# Reading a Nanobody Interface on an HMA Domain-Containing Protein

The target is an HMA domain-containing protein from a Crocinitomicaceae bacterium.

Target sequence: MRLLLASIITVLATMTFTSCDQQIQKQSLPKFTEVYKDGIDSRRKLKIEIEGMMCEVGCASKIKKELLEQDAVSSVIIDFDKERETDFALVEFDPKGNTSEYIYGVVNSIADGKIYTVKSVETTYYKENYPE

Starting nanobody, numbered sequentially from its first residue: EVQLVESGGGLVQAGESLRLSCAASGSIADAYMVGWYRQPPGKQREGVAAINEENQLLYAESVKGRFAISKANAKNTVYLQMNSLRPEDTAVYYCKVTKRRREYWGQGTQVTVSS

This is the structural model for those sequences.
């Protein structure tokens, strides 16, 4: 009398790590906000929210340099905080010589658009230079 | 100087489609960016869709998969196909063209989506 109960259920846990399909949508349209002020200023102000700024010395300095090289740009301040997911470029420019879209587009073009993403753009208009 | 004239707005029911056109009085082939913006009642103007100088199509998250931007450079015209319209798409729609160092806005066309 031999009862062979050999059910070797080999449960091979197949650990398949599926590759993360991170569909990074590199270019969504940035969120636009417009602020109208009554004060007198011949300049237009642009606040650019930037994702991908990893360090102050390398990243922030490059962005500041590229923006200051643009026509009619008079001031660039980088608001960088390593604890924050996004950082900011604060730009002042003469609207007779440049546009908000061209200026923030400079950030998108750095490193062939591989590093930085513009998430939002706030444009402040002063009464002398309200858009058409 | 470029002038922009939007057309194709109107009153539609939710779920219907509209196609907006923006006729430019000058060339758009050399535009840095062309696009559509909208201002819902009582709200700030917001971006909807754009075509950049690399001919990439850019959309606001709220319209992805429902709206399609296109242009015909030979006609100096920008289009917005709006499908599956919702009451929250109710707004004045504006065309914008950015060239070199100048930007141009249309006067707007009203789109009203009733439930």
């Amino acid at each position: 009398m031999r009862l062979l109960l050999a059910s070797i259920i080999t449960v091979l846990a197949t650990m398949t790590f599926t590759s993360c399909d991170q569909q990074i949508q590199k270019q969504s349209l940035p969120k636009f906000t417009e602020v109208y002020k009554d004060g007198i200023d011949s300049r237009r102000k642009l606040k650019i929210e930037i994702e991908g700024m990893m360090c102050e010395v390398g990243c922030a300095s490059k962005i500041k340099k590229e923006l200051l090289e643009q026509d009619a740009v008079s001031s660039v301040i980088i608001d960088f905080d390593k604890e924050r997911e996004t950082d900011f470029a604060l730009v002042e420019f003469d609207p007779k010589g440049n546009t908000s879209e061209y200026i923030y587009g400079v950030v998108n073009s750095i490193a062939d658009g591989k590093i930085y993403t513009v998430k939002s753009v706030e444009t402040t208009y002063y009464k002398e230079n309200y858009p058409e | 100087e470029v002038q922009l004239v939007e057309s194709g707005g109107g009153l539609v029911q939710a779920g219907e489609s509209l196609r907006l056109s923006c006729a430019a009085s000058g060339s758009i082939a050399d535009a840095y960016m062309v696009g559509w913006y909208r201002q819902p009642p009582g709200k700030q103007r917001e971006g909807v869709a754009a075509i950049n100088e690399e001919n990439q199509l850019l959309y606001a998250e709220s319209v992805k998969g429902r709206f399609a931007i296109s242009k015909a450079n030979a006609k100096n015209t920008v289009y917005l196909q709006m499908n599956s319209l919702r009451p929250e798409d109710t707004a004045v729609y504006y065309c914008k063209v950015t060239k070199r160092r100048r930007e141009y806005w249309g006067q707007g066309t009203q789109v009203t989506v009733s439930s």

Structures and effects on binding here are computed, not measured: each effect is a call based on how a structure prediction model scored the interface.

## The CDR2 edge

The starting nanobody served as the first baseline, and the first mutant carried L58W, a swap in CDR2. It was predicted to destabilize the complex strongly, so L58 stayed. In the baseline, L58 rested against the target's Q27 and L29, in a loop beside the binding strand. W58 touched L29, K31 and F32 instead, and the whole binder settled differently. Y37 lost its hydrogen bond to the target's E101, Y59 its backbone pairing with L29, and E61 its hydrogen bond to S28. The larger side chain probably did not fit here without disturbing its neighbors.

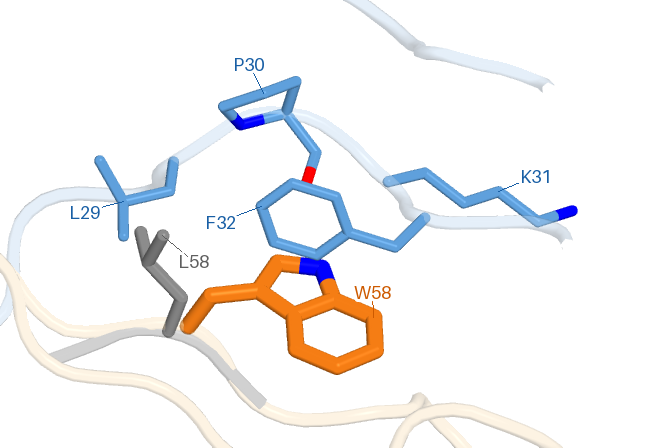
Close-up of L58W, with the old side chain in gray, the new one in orange and the target's L29, P30, K31 and F32 in blue; the old binder is laid onto the new pose. Here and below, any dashes link polar atoms that lie close in one sampled model; a bond that most other predictions lack is treated as absent in the text.

## The CDR3 loop

The next mutant carried R102L, in CDR3. The swap was predicted to stabilize the complex plainly, and L102 became part of the baseline. Neither side chain made more than slight contact: R102 grazed the target's T99, and L102 grazed T99 and K96. Around it, the binder's T98 gained contact with the target's Y102, R100 a backbone hydrogen bond to Y102, and R101 a hydrogen bond to N98. In exchange, R101 gave up its salt bridge with D71 and its contact with G97. These mixed changes do not fully explain the gain.

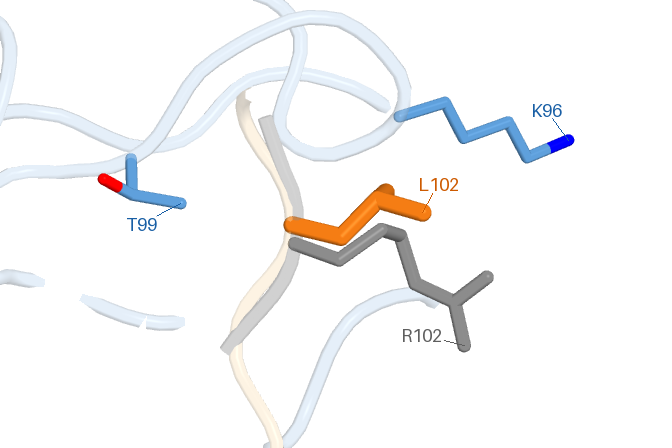
Close-up of R102L, with the target's K96 and T99.

T98D came next, also in CDR3. This mutant was predicted to be strongly destabilized, and T98 was kept. T98 had rested against the target's T99 and Y102. D98 still touched T99, and hydrogen-bonded to it, but its negative charge now lay close to the target's E101. R101 regained its salt bridge with D71, while the hydrogen bonds from R100 to Y102 and from R101 to N98 disappeared, as did W105's contact with F32. Repulsion between D98 and E101 is a likely contributor.

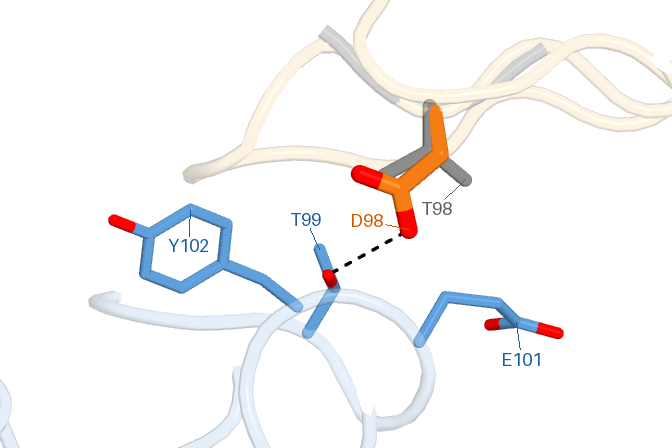
Close-up of T98D, with the target's T99, E101 and Y102.

## Where CDR1 and CDR3 meet the helix

In CDR1, Y32K put a lysine where the baseline had a tyrosine. The prediction was a strong destabilization of the complex, and the baseline did not change. Y32 lay against E101 and Y102, on the target's helix. With K32, the model did not settle on a trustworthy placement, so there are no new contacts to interpret. The swap removed an aromatic ring from this surface, which may be what hurt.

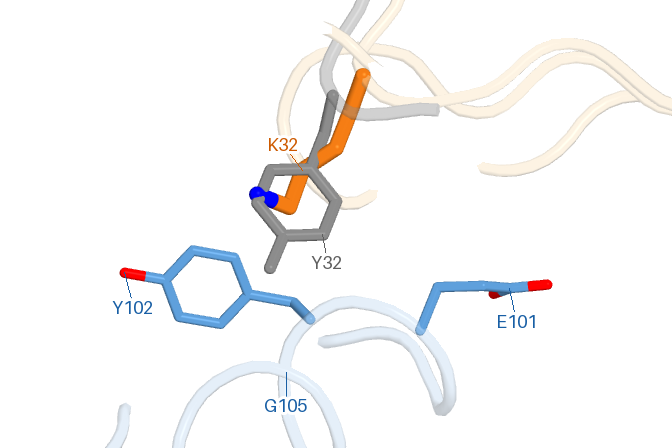
Close-up of Y32K, with the target's E101, Y102 and G105.

R101V tested a shorter, uncharged side chain in CDR3. It was predicted to destabilize the complex, plainly but not drastically, and R101 remained. R101 had hydrogen-bonded to the target's N98 and rested against N98 and Y102; V101 touched only G97. The neighboring R100 picked up a salt bridge with D71, a backbone hydrogen bond to T99 and contact with Y102, but lost its backbone hydrogen bond to Y102. M33 also lost its contact with E101, and T98 its contact with Y102. Valine's side chain cannot hydrogen-bond, which probably accounts for part of the loss.

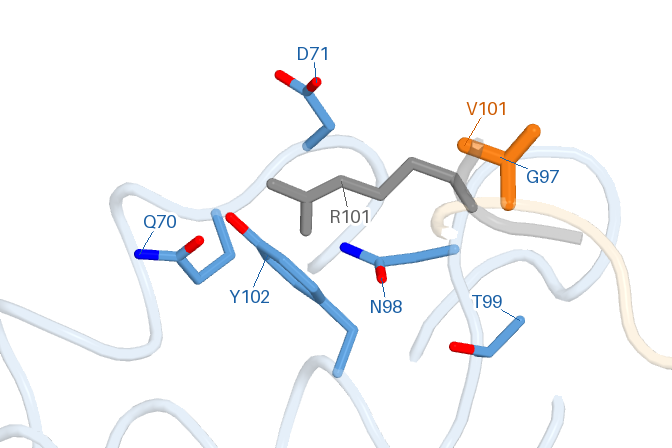
Close-up of R101V, with the target's Q70, D71, G97, N98, T99 and Y102.

Y32R returned to the CDR1 tyrosine, this time with arginine. Here too the complex was predicted to be strongly destabilized, and Y32 stayed in place. The contacts at stake were again those with the target's E101 and Y102, and again the new side chain had no reliable placement. Arginine, like lysine, could in principle attract E101, but a positive charge apparently did not replace the tyrosine ring.

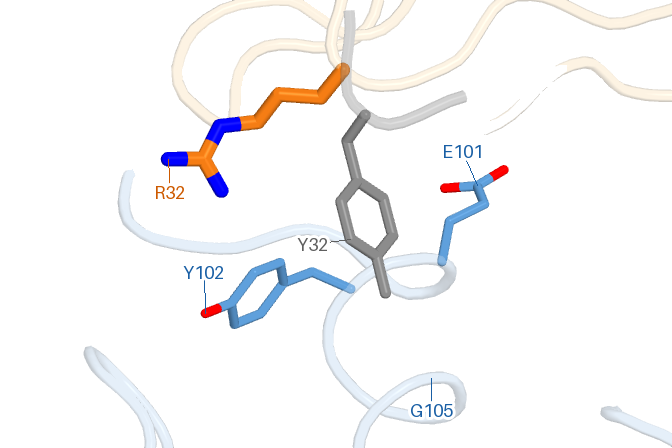
Close-up of Y32R, with the target's E101, Y102 and G105.

K96T changed the lysine at the start of the binder's CDR3. A strong destabilization was predicted, so the baseline kept its lysine. The binder's K96 formed a salt bridge with the target's E101. Threonine carries no charge and cannot form one, a likely reason for the loss, though the model gave T96 no dependable position.

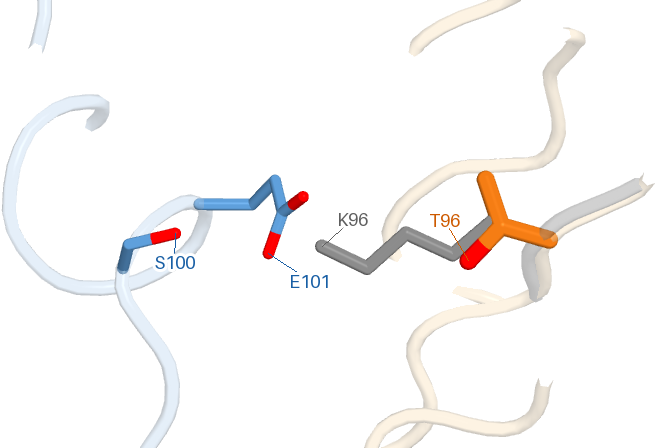
Close-up of K96T, with the target's S100 and E101; the variant is laid onto the earlier design's pose.

K96Y placed a large aromatic side chain at the same position. This mutant, too, was predicted to destabilize the complex strongly, and it was not carried forward. The same salt bridge with the target's E101 was at stake, and the placement of Y96 was likewise uncertain. Neither a small polar residue nor a bulky ring stood in for the lysine, which suggests that its positive charge matters.

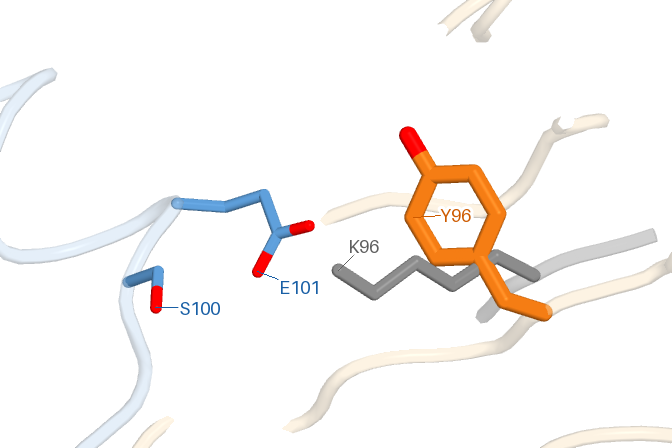
Close-up of K96Y, with the target's S100 and E101.

## The floor of CDR2 and the CDR1 contact

A50Y replaced a small CDR2 residue with a large one. The complex was predicted to be strongly destabilized, and A50 stayed. A50 had made only slight contact with the target's L29. Y50 made more: it lay against L29 and F32 and hydrogen-bonded to Y104. Meanwhile W105, a framework residue, lost its contact with F32. The extra bulk may have crowded this spot, so that the new contacts came at too high a price.

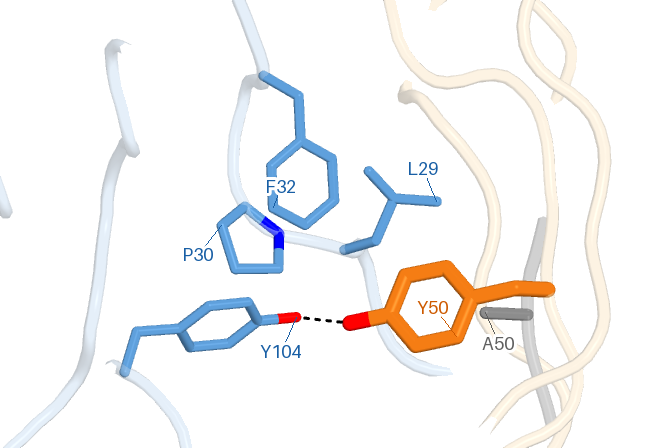
Close-up of A50Y, with the target's L29, P30, F32 and Y104.

M33F exchanged one nonpolar CDR1 side chain for another, this one aromatic. It was predicted to stabilize the complex plainly, and F33 joined L102 in the baseline. Both M33 and F33 rested against the target's E101. With F33 in place, the binder's K96 also lay against E101, and R101 formed a salt bridge with D71, while T98 lost its contact with Y102. Phenylalanine's ring may simply suit this surface better than methionine's flexible chain.

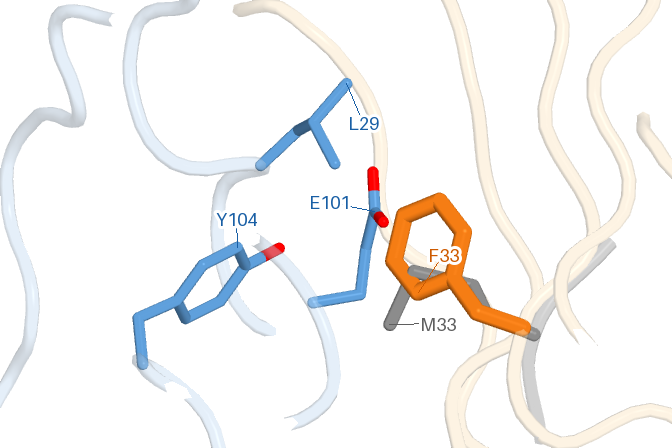
Close-up of M33F, with the target's L29, E101 and Y104.

## Across the three loops

L102D put a negative charge at the CDR3 position that had earlier gone from arginine to leucine. The mutant was predicted to be plainly destabilized, and L102 was retained. L102 had grazed the target's K96 and T99; D102 grazed only T99. T98 gained a hydrogen bond to E101 and R101 contact with G97, but R100 lost its backbone hydrogen bond to Y102, and R101 its contacts with N98 and Y102. Taken with R102L, this suggests that the position suits a nonpolar side chain better than a charged one.

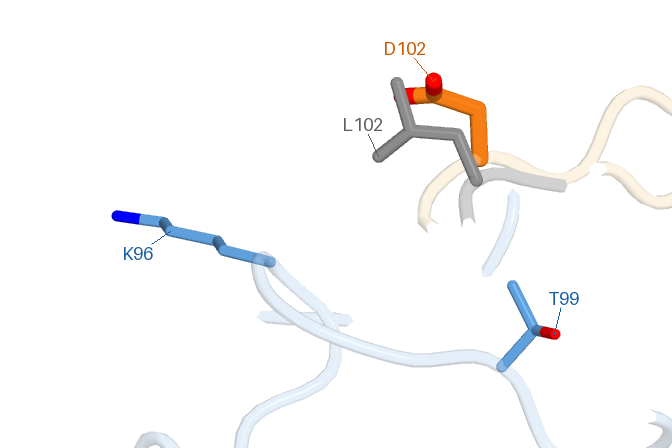
Close-up of L102D, with the target's K96 and T99.

N55V was a CDR2 swap from polar to nonpolar. Almost no change in stability was predicted, and N55 was kept. Neither side chain made a lasting contact with the target, which fits the flat result. The one difference noted was that K64, in the framework, now rested against S28.

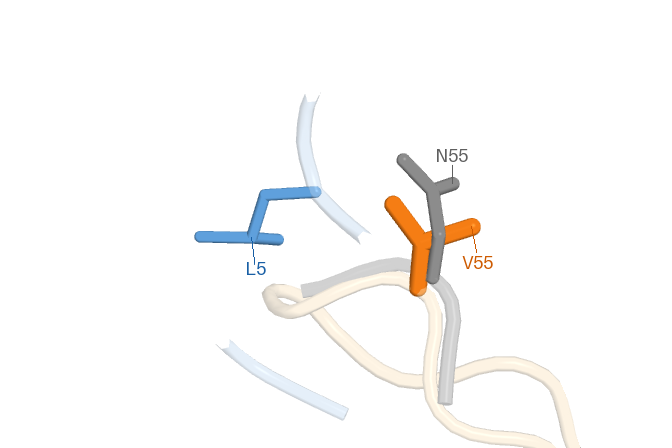
Close-up of N55V, with the target's L5; the old binder is laid onto the new pose.

Y32F kept the CDR1 ring but removed its hydroxyl. The complex was predicted to be about as stable as before, and the baseline kept its tyrosine. F32 lay against the target's E101 and Y102, just as Y32 had, though the binder's K96 lost its packing against E101. With the failures of lysine and arginine in mind, the ring seems to matter more here than the hydroxyl.

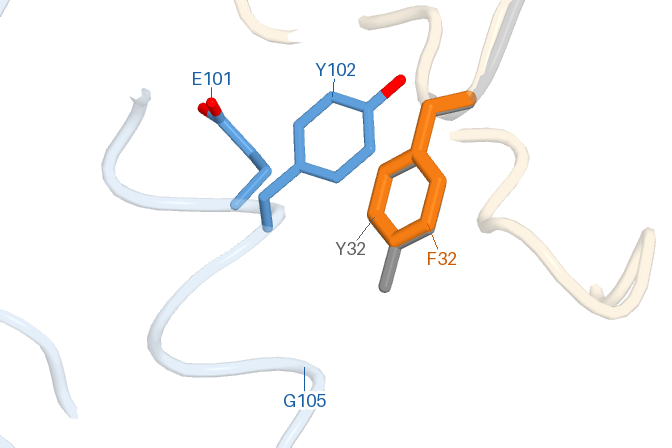
Close-up of Y32F, with the target's E101, Y102 and G105.

T98S trimmed a single methyl group from the CDR3 threonine. It was predicted to destabilize the complex plainly, so T98 remained. T98 touched the target's T99 and E101; S98 kept E101, adding a hydrogen bond to it, but lost T99. K99 and R100 gained backbone hydrogen bonds to T99, and R100 a salt bridge with D71. Against that, R100's backbone hydrogen bond to Y102 was lost, as were R101's contacts with N98 and Y102. The missing methyl may explain the lost contact with T99.

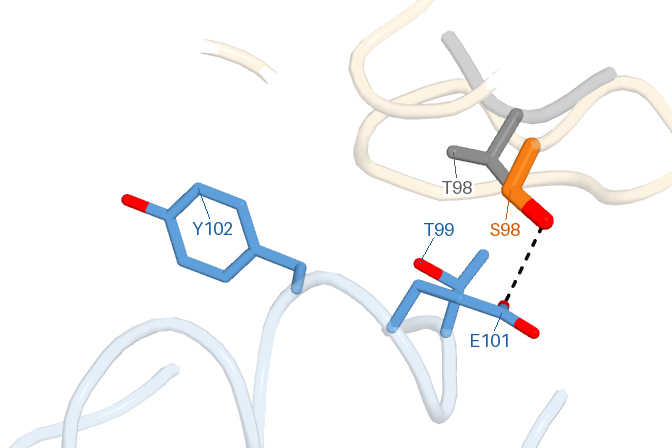
Close-up of T98S, with the target's T99, E101 and Y102.

L57Y enlarged a CDR2 side chain next to L58. The prediction showed essentially no effect on stability, and L57 stayed. L57 had only grazed the target's Q27, and Y57 made no lasting contact at all, so there was little to gain or lose.

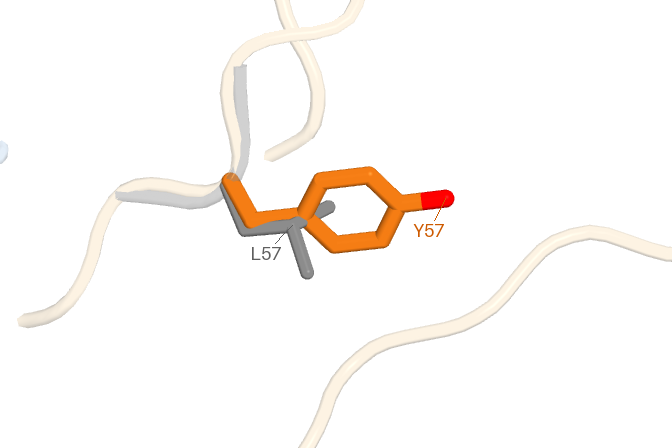
Close-up of L57Y, where no target residue is close enough to be drawn.

F33S replaced the CDR1 phenylalanine with a small polar residue. The mutant was predicted to destabilize the complex plainly, and F33 held its place. F33 had rested against the target's E101, whereas S33 hydrogen-bonded to it. T98 and R101 gained contacts with the helix, but T98 lost T99, and the binder's K96 no longer lay against E101. The new hydrogen bond probably did not make up for the lost nonpolar surface.

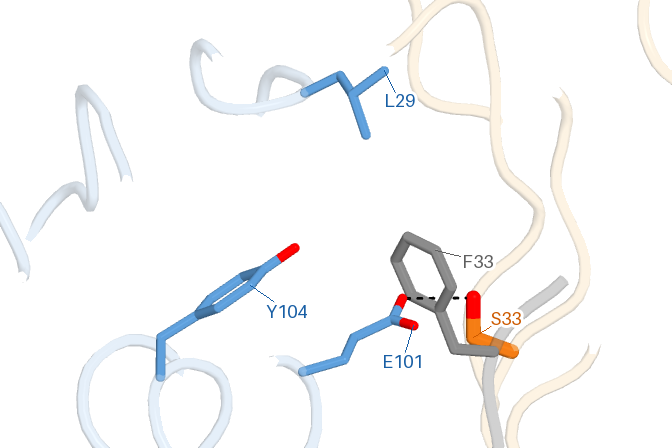
Close-up of F33S, with the target's L29, E101 and Y104.

R101S cut the CDR3 arginine down to a short, uncharged side chain. It was predicted to destabilize the complex plainly, and R101 was kept. R101 had formed a salt bridge with the target's D71, hydrogen-bonded to N98 and rested against N98 and Y102. S101 touched only G97, and R100 lost its backbone hydrogen bond to Y102. Losing the long, charged side chain is the likeliest reason, in line with the valine mutant.

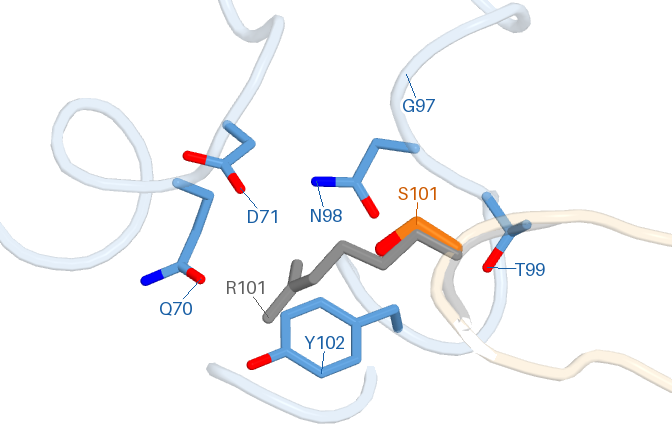
Close-up of R101S, with the target's Q70, D71, G97, N98, T99 and Y102.

## What this target wants from a binder

The best design overall was the starting nanobody with R102L and M33F, predicted to stabilize the complex strongly relative to the start.

Final design: EVQLVESGGGLVQAGESLRLSCAASGSIADAYFVGWYRQPPGKQREGVAAINEENQLLYAESVKGRFAISKANAKNTVYLQMNSLRPEDTAVYYCKVTKRRLEYWGQGTQVTVSS

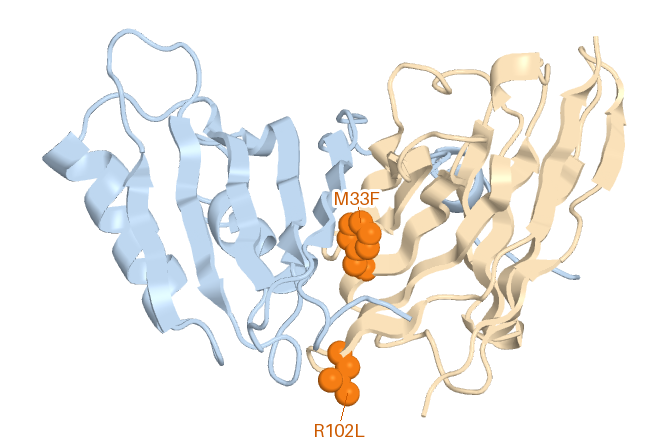
The whole final complex, with the target in pale blue, the binder in pale orange and the side chains that differ from the start as orange spheres.

The predictions favor a binder that reads the target's helix, especially E101 and Y102, through CDR1 and CDR3. Position 32 wants an aromatic ring: tyrosine and phenylalanine scored alike, while lysine and arginine fared badly. Position 33 favors phenylalanine over methionine, and a small polar serine is worth avoiding.

In CDR3, position 96 favors lysine, whose charge can pair with E101. Position 98 favors threonine; serine was worse, and aspartate, with its charge near E101, much worse. Position 101 favors arginine, which can reach D71, N98 and Y102. Position 102 favors leucine over arginine or aspartate, although its slight contacts leave the reason open.

In CDR2, the predictions favor leucine at 58, against Q27 and L29, and a small residue at 50; the one large aromatic tried at each was costly, even where it added contacts. Positions 55 and 57 tolerated their swaps and offer little leverage. Framework residues such as R45, which forms a salt bridge with the target's E34, also contribute contacts, but no swap tested them, so their importance remains open.